The starting design was a 119-residue nanobody directed at a DUF3768 domain-containing protein from Rhodobacterales. All structures and changes in binding described here were predicted computationally, and none was confirmed by measurement.

Target sequence: MTKPLDETNQAQTDGQQGRDASLGATDPKGGTGQKEEAAQPLSAASIKKTIAGQNDRFRALDPAIPGRVLVTSGVQQLFEDKNSGGLGALMEAIKSFDAFNTDNDPHGEHDFGSLTFEGERLFWKIDLYDLNFQYGSEEPTNLDTTRRVLTIMLPQEY

Starting nanobody: QVQLVESGGGLVQPGGSLRLSCAASGFFIFFADMYWVRQAPGKGPEWLSHMYQGSGYTKYTDSVKGRFTISRDNAKNTLYLQMNSLKPDDTAVYYCVADVFLGVPKLYWGQGTQVTVSS

Numbering runs sequentially along each chain and follows no antibody scheme. In the starting model, the nanobody's CDR1 laid three phenylalanines, Phe28, Phe30 and Phe31, against a largely hydrophobic surface that included the target's Leu61, Val69, Val71, Phe79, Leu87 and Met91. In CDR3, Asp99 formed a salt bridge with target Arg68, while Phe101 packed against that arginine and target Val149.

From CDR2, Gln53 hydrogen-bonded to the backbone of target Gly67, and Tyr57 rested on target Leu23. In the framework, Trp47 met target Pro4, and the backbone of Asn74 bonded to target Ser84. Each trial was compared with the baseline, meaning the best design up to that point.

## Trial 1: G26R

The G26R mutation was made in CDR1, and the predicted outcome for binding was no real change. Gly26 had only grazed the target's Gln76 and Glu80. Arginine formed a hydrogen bond to target Gln77, along with a salt bridge and a backbone hydrogen bond to Glu80. However, the pose shifted and the binder's Phe30 lost contact with target Met91, so the polar gains may have been offset by lost packing. The baseline was kept.

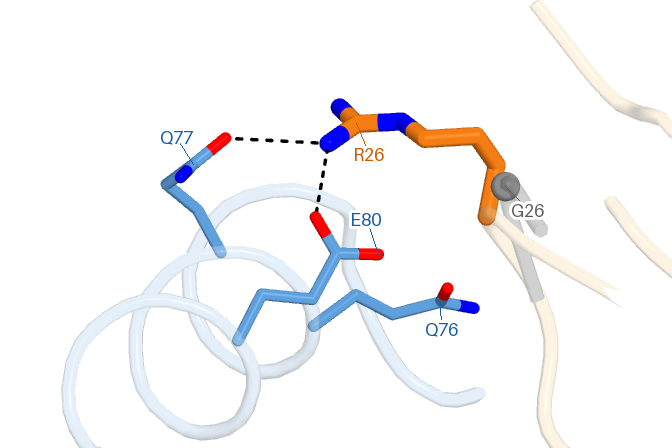
The G26R site, with the old side chain in gray, the new one in orange, and target residues Gln76, Gln77 and Glu80 in blue. Each close-up shows one of several predicted models, with close polar atoms joined by dashes; the discussion ignores those that don't recur across predictions.

## Trial 2: L102K

The computed outcome of L102K, in CDR3, was a large loss of engagement with the target. Leu102 had made only marginal contact with target Leu70, yet the lysine variant could not be placed with confidence. A positive charge may have been unwelcome near that leucine and target Arg68, or Leu102 may have helped shape its own loop. The mutation was dropped.

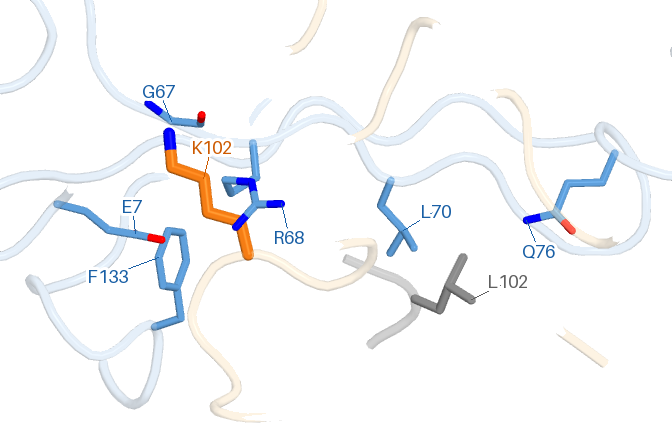
L102K laid onto the earlier design's pose, with target residues including Arg68, Leu70 and Phe133.

## Trial 3: F28D

With F28D in CDR1, predicted engagement fell far below the baseline. Phe28 had packed against the target's Val71, Gln76, Phe79, Ser84 and Leu87, whereas the aspartate variant had no reliable pose. The likely reason is that a broad nonpolar ring gave way to a short, charged group that is costly to bury, here with the acidic target Glu80 nearby. Phe28 stayed.

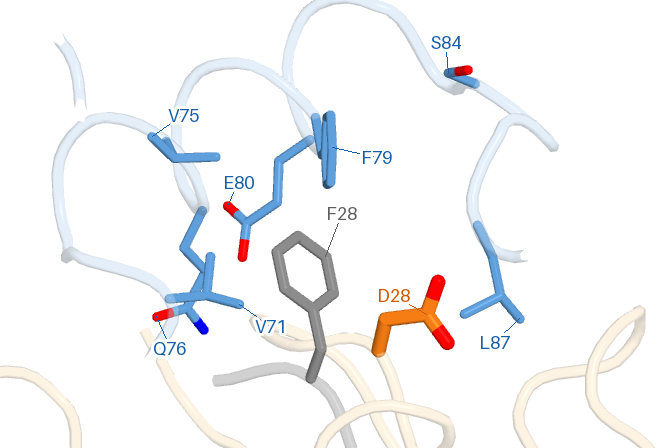
F28D among target residues including Val71, Gln76, Phe79, Glu80 and Leu87.

## Trial 4: Y57N

The model suggested that Y57N, in CDR2, left affinity about where it was. Tyr57 had leaned on target Leu23, while the shorter asparagine made no consistent contact. The pose moved, and the binder's Phe28 also came away from target Ser84. Apparently neither contact was essential, but the mutation brought no benefit and was not adopted.

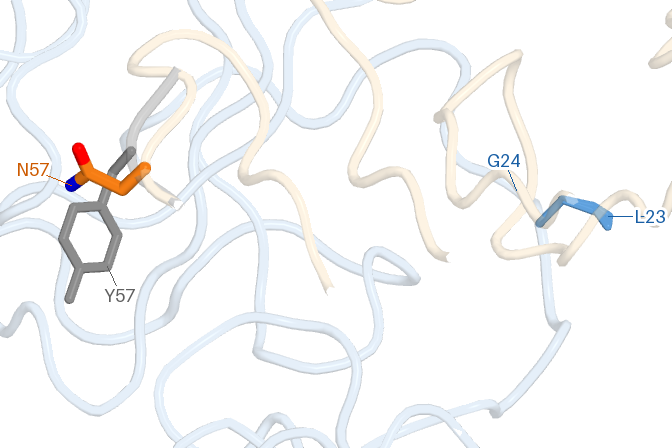
Y57N beside the target's Leu23 and Gly24.

## Trial 5: K59R

Set against the baseline, the CDR2 variant K59R was indistinguishable in predicted binding. Lys59 had brushed the target's Gln12, Asp14 and Asp27, and arginine was equally tentative with target Asp6, Ala11, Gln12 and Thr13. Neither side chain formed a salt bridge despite the acids nearby. The pose shifted, separating the binder's Phe28 from target Val71, and the baseline stood.

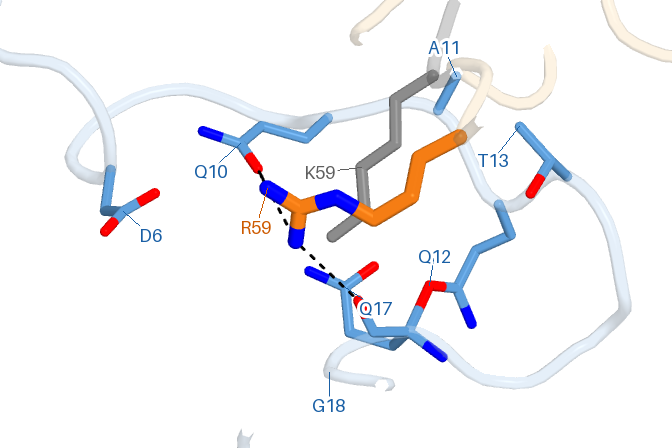
K59R with target residues including Asp6, Ala11, Gln12 and Thr13.

## Trial 6: F31W

The F31W mutation went into CDR1, and the outcome was a steep decline in predicted binding. Phe31 had sat among the target's Val69, Val71, Leu87 and Met91, and with tryptophan no dependable pose emerged. Both residues are aromatic, so size or shape was the probable cause: a hydrophobic pocket that fits a phenyl ring need not have room for an indole. Phe31 was retained.

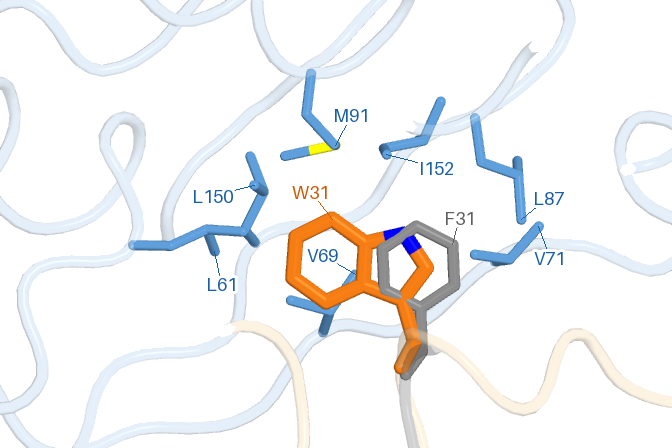
F31W laid onto the earlier design's pose, with target residues including Val69, Val71, Leu87 and Met91.

## Trial 7: Y52K

For Y52K, in CDR2, the modelled result was a large loss of engagement. Tyr52 had made only slight contact with target Asp27. Lysine might have paired with that acid, but the variant gave no convincing pose. So light a contact does not explain the loss, though the ring may have supported the binding surface in a way that a flexible, charged chain could not. The baseline was unchanged.

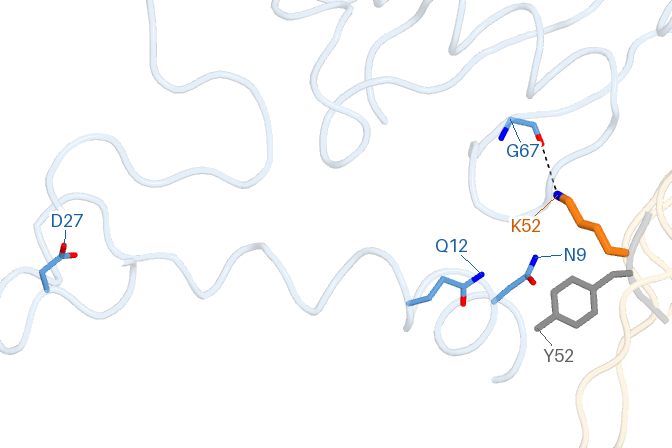
Y52K with the target's Asn9, Gln12, Asp27 and Gly67.

## Trial 8: Y52W

Predicted engagement with Y52W was comparable to the baseline. Where tyrosine had just reached target Asp27, tryptophan packed against both Asp27 and Pro28. In the shifted pose, the binder's Tyr35 packed against and hydrogen-bonded to target Arg19, and its Trp47 met target Gly18. Taken with the lysine result, this suggested that position 52 suited an aromatic ring. The extra contacts gave no advantage, however, so Tyr52 stayed.

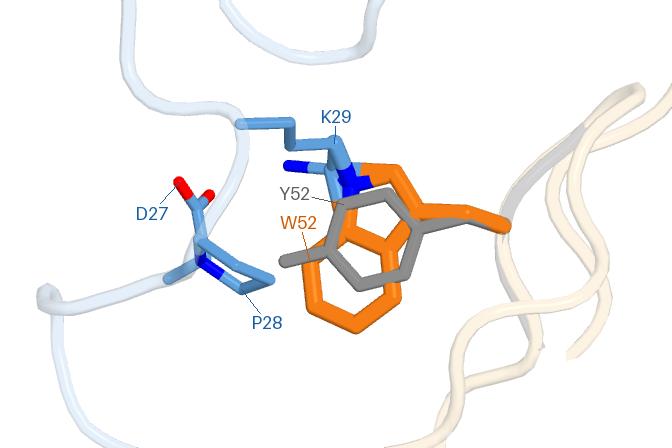
Y52W with the old binder laid onto the new pose, beside the target's Asp27, Pro28 and Lys29.

## Trial 9: G26Q

According to the model, G26Q left affinity essentially unchanged. In place of glycine's faint contacts with the target's Gln76 and Glu80, glutamine made a hydrogen bond to Gln76 through its backbone. As the pose adjusted, the binder's His50 gained packing on target Leu5, while its Phe28 lost target Ser84. As with arginine, a long polar side chain was accommodated without net benefit, and it was not carried forward.

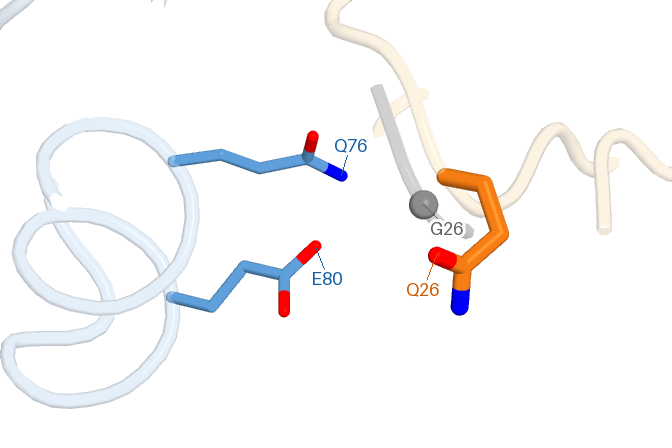
G26Q next to the target's Gln76 and Glu80.

## Trial 10: K59H

The K59H variant could not be told apart from the baseline in predicted binding. Histidine exchanged lysine's glancing contacts for an equally faint one with target Glu7, and the binder's Phe28 left target Ser84 as the pose moved. Lysine, arginine and histidine thus performed alike, probably because none gripped this polar stretch near the target's N-terminus in these models. Lys59 was kept.

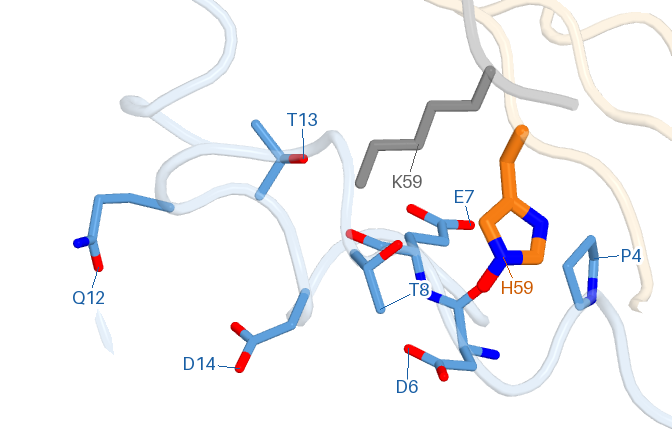
K59H with target residues including Glu7, Gln12 and Asp14.

## Trial 11: G26F

The G26F mutation was introduced, and the computed outcome was a sharp decline in binding. Glycine had sat lightly by the target's Gln76 and Glu80, but the phenylalanine variant had no trustworthy pose. Since arginine and glutamine had been tolerated, the presence of a side chain was not in itself the problem. A wholly nonpolar ring may have been a poor match for these polar neighbours. The mutation was discarded.

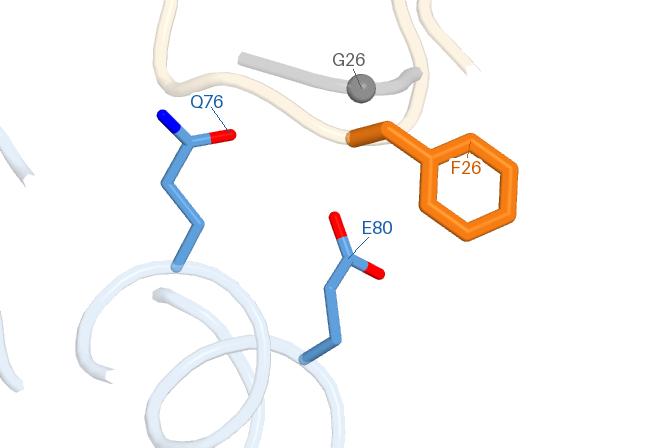
G26F next to the target's Gln76 and Glu80.

## Trial 12: D99N

The outcome of D99N, in CDR3, was a loss of predicted engagement. Asp99 had held target Arg68 through both a salt bridge and a backbone hydrogen bond, and the asparagine variant could not be positioned reliably. Asparagine keeps nearly the same shape and can offer the same backbone bond, which pointed to the negative charge as the useful feature. Asp99 remained.

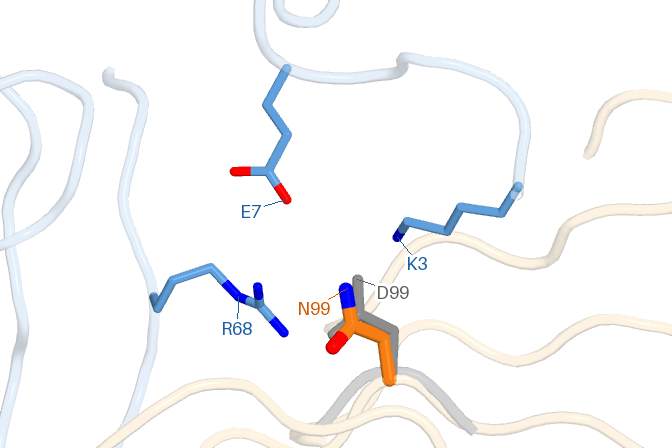
D99N laid onto the earlier design's pose, with the target's Lys3, Glu7 and Arg68.

## Trial 13: A32S

With A32S in CDR1, predicted engagement rose far above the baseline. Neither alanine nor serine made a lasting contact with the target, so the contacts do not explain the gain. The pose did shift, and the added hydroxyl may have influenced how the loop presented the neighbouring Phe31, but that is conjecture. A32S became the new baseline.

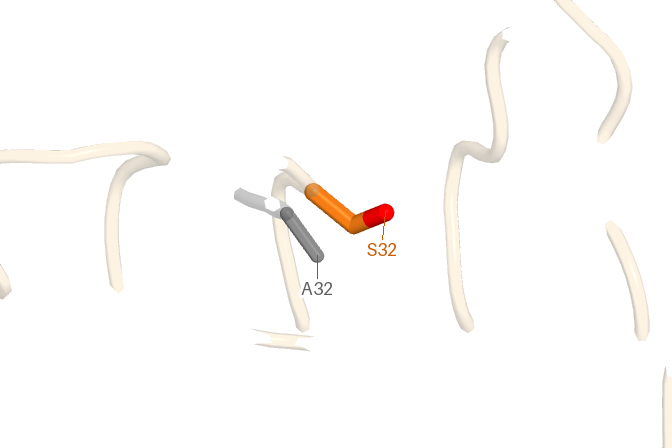
The A32S site, with no target residue close enough to be drawn.

## Trial 14: S55G

The model suggested that adding S55G, in CDR2, left affinity at the level of the A32S baseline. Neither serine nor glycine engaged the target consistently. After a shift in pose, the binder's Phe28 packed on target Glu80 and its Phe30 on target Gly88, while Asp99 lost its backbone hydrogen bond to target Arg68. These changes may have cancelled out, and Ser55 was kept.

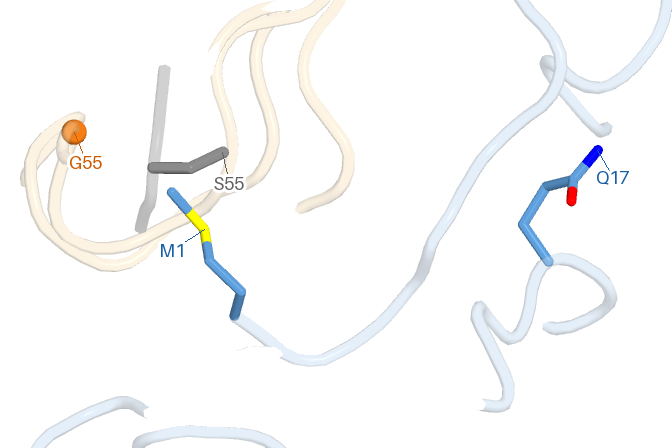
S55G with the target's Met1 and Gln17.

## Trial 15: F30L

Compared with the A32S baseline, the CDR1 variant F30L was superior in predicted binding. Phe30 had packed on target Leu61, whereas leucine packed on target Leu87, a residue also contacted by the binder's Phe28 and Phe31. The smaller, branched side chain plausibly fitted better beside those rings while staying hydrophobic. F30L was carried forward with A32S.

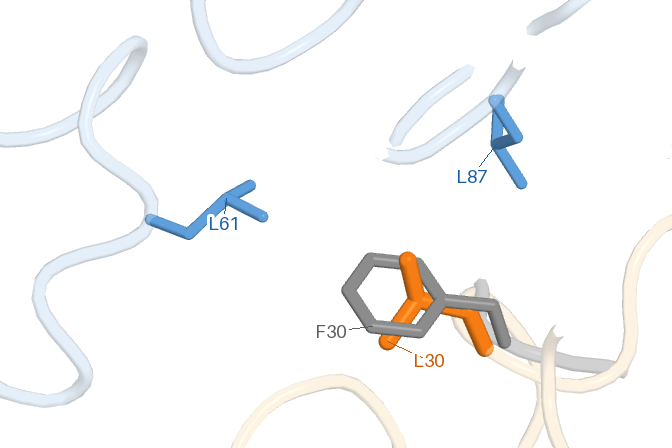
F30L with the target's Leu61 and Leu87.

## Trial 16: G26Y

The G26Y mutation was made on the A32S+F30L baseline, and the predicted outcome was an improvement. Gly26 had only skimmed target Gln76. In a shifted pose, tyrosine packed against target Glu80 and hydrogen-bonded to it through its own backbone. Arginine had made such a bond without benefit, so the ring's packing may have mattered more.

Tyrosine's hydroxyl could suit this polar edge better than phenylalanine's bare ring. However, no hydrogen bond from the hydroxyl was seen, and G26F had been tried without A32S and F30L, so the background could also explain the difference. G26Y was adopted.

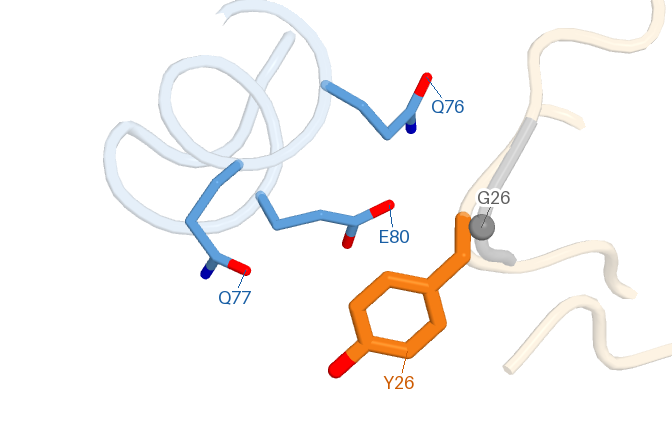
G26Y with the old binder laid onto the new pose, beside the target's Gln76, Gln77 and Glu80.

## The resulting design

The best design overall was G26Y+F30L+A32S, with all three mutations in CDR1. Its predicted binding was far better than that of the starting nanobody, and its interface was modelled with confidence.

Final nanobody: QVQLVESGGGLVQPGGSLRLSCAASYFFILFSDMYWVRQAPGKGPEWLSHMYQGSGYTKYTDSVKGRFTISRDNAKNTLYLQMNSLKPDDTAVYYCVADVFLGVPKLYWGQGTQVTVSS

Several unmutated residues had contacts that were absent at the start. The binder's Asp99 formed salt bridges with the target's Arg19 as well as Arg68, and its Phe101 also reached target Leu70 and Phe133. Toward the target's N-terminus, binder Tyr35 packed on Arg19 and Leu23, His50 on Leu23, and Tyr52 on Pro28, while Lys59 bonded to the backbone of Thr26.

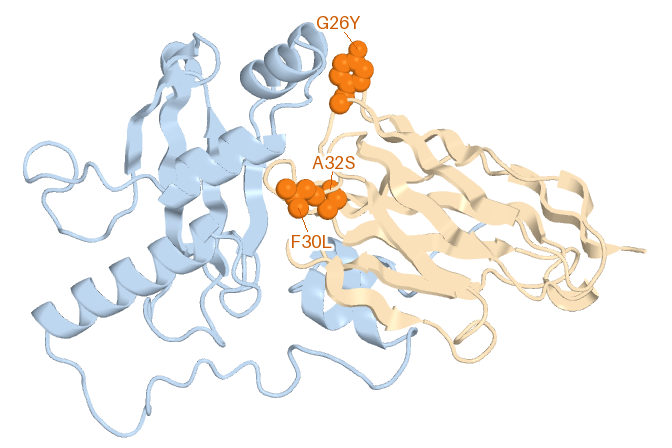
The whole final complex, with the target in pale blue, the binder in pale orange, and the side chains that differ from the start as orange spheres.

## What this target wants from a binder

The predictions favored a well-fitted hydrophobic CDR1 over the target's Val69, Val71, Phe79, Leu87 and Met91, with phenylalanine at binder positions 28 and 31 and leucine at 30. They also favored a negative charge at 99 facing target Arg68, an aromatic ring at 52 and leucine at 102. Serine at 32 gave the largest predicted gain without directly engaging the target, and in the improved loop, tyrosine at 26 helped beside target Glu80. Phe101 and Gln53 also contributed contacts but were never varied.

The changes to avoid, by the same predictions, were aspartate at 28, a larger ring at 31, lysine at 52 or 102, loss of the charge at 99 and, at least in the original loop, phenylalanine at 26. The mutations tried at 55, 57 and 59 made little difference, and new contacts alone were no guarantee of better predicted binding.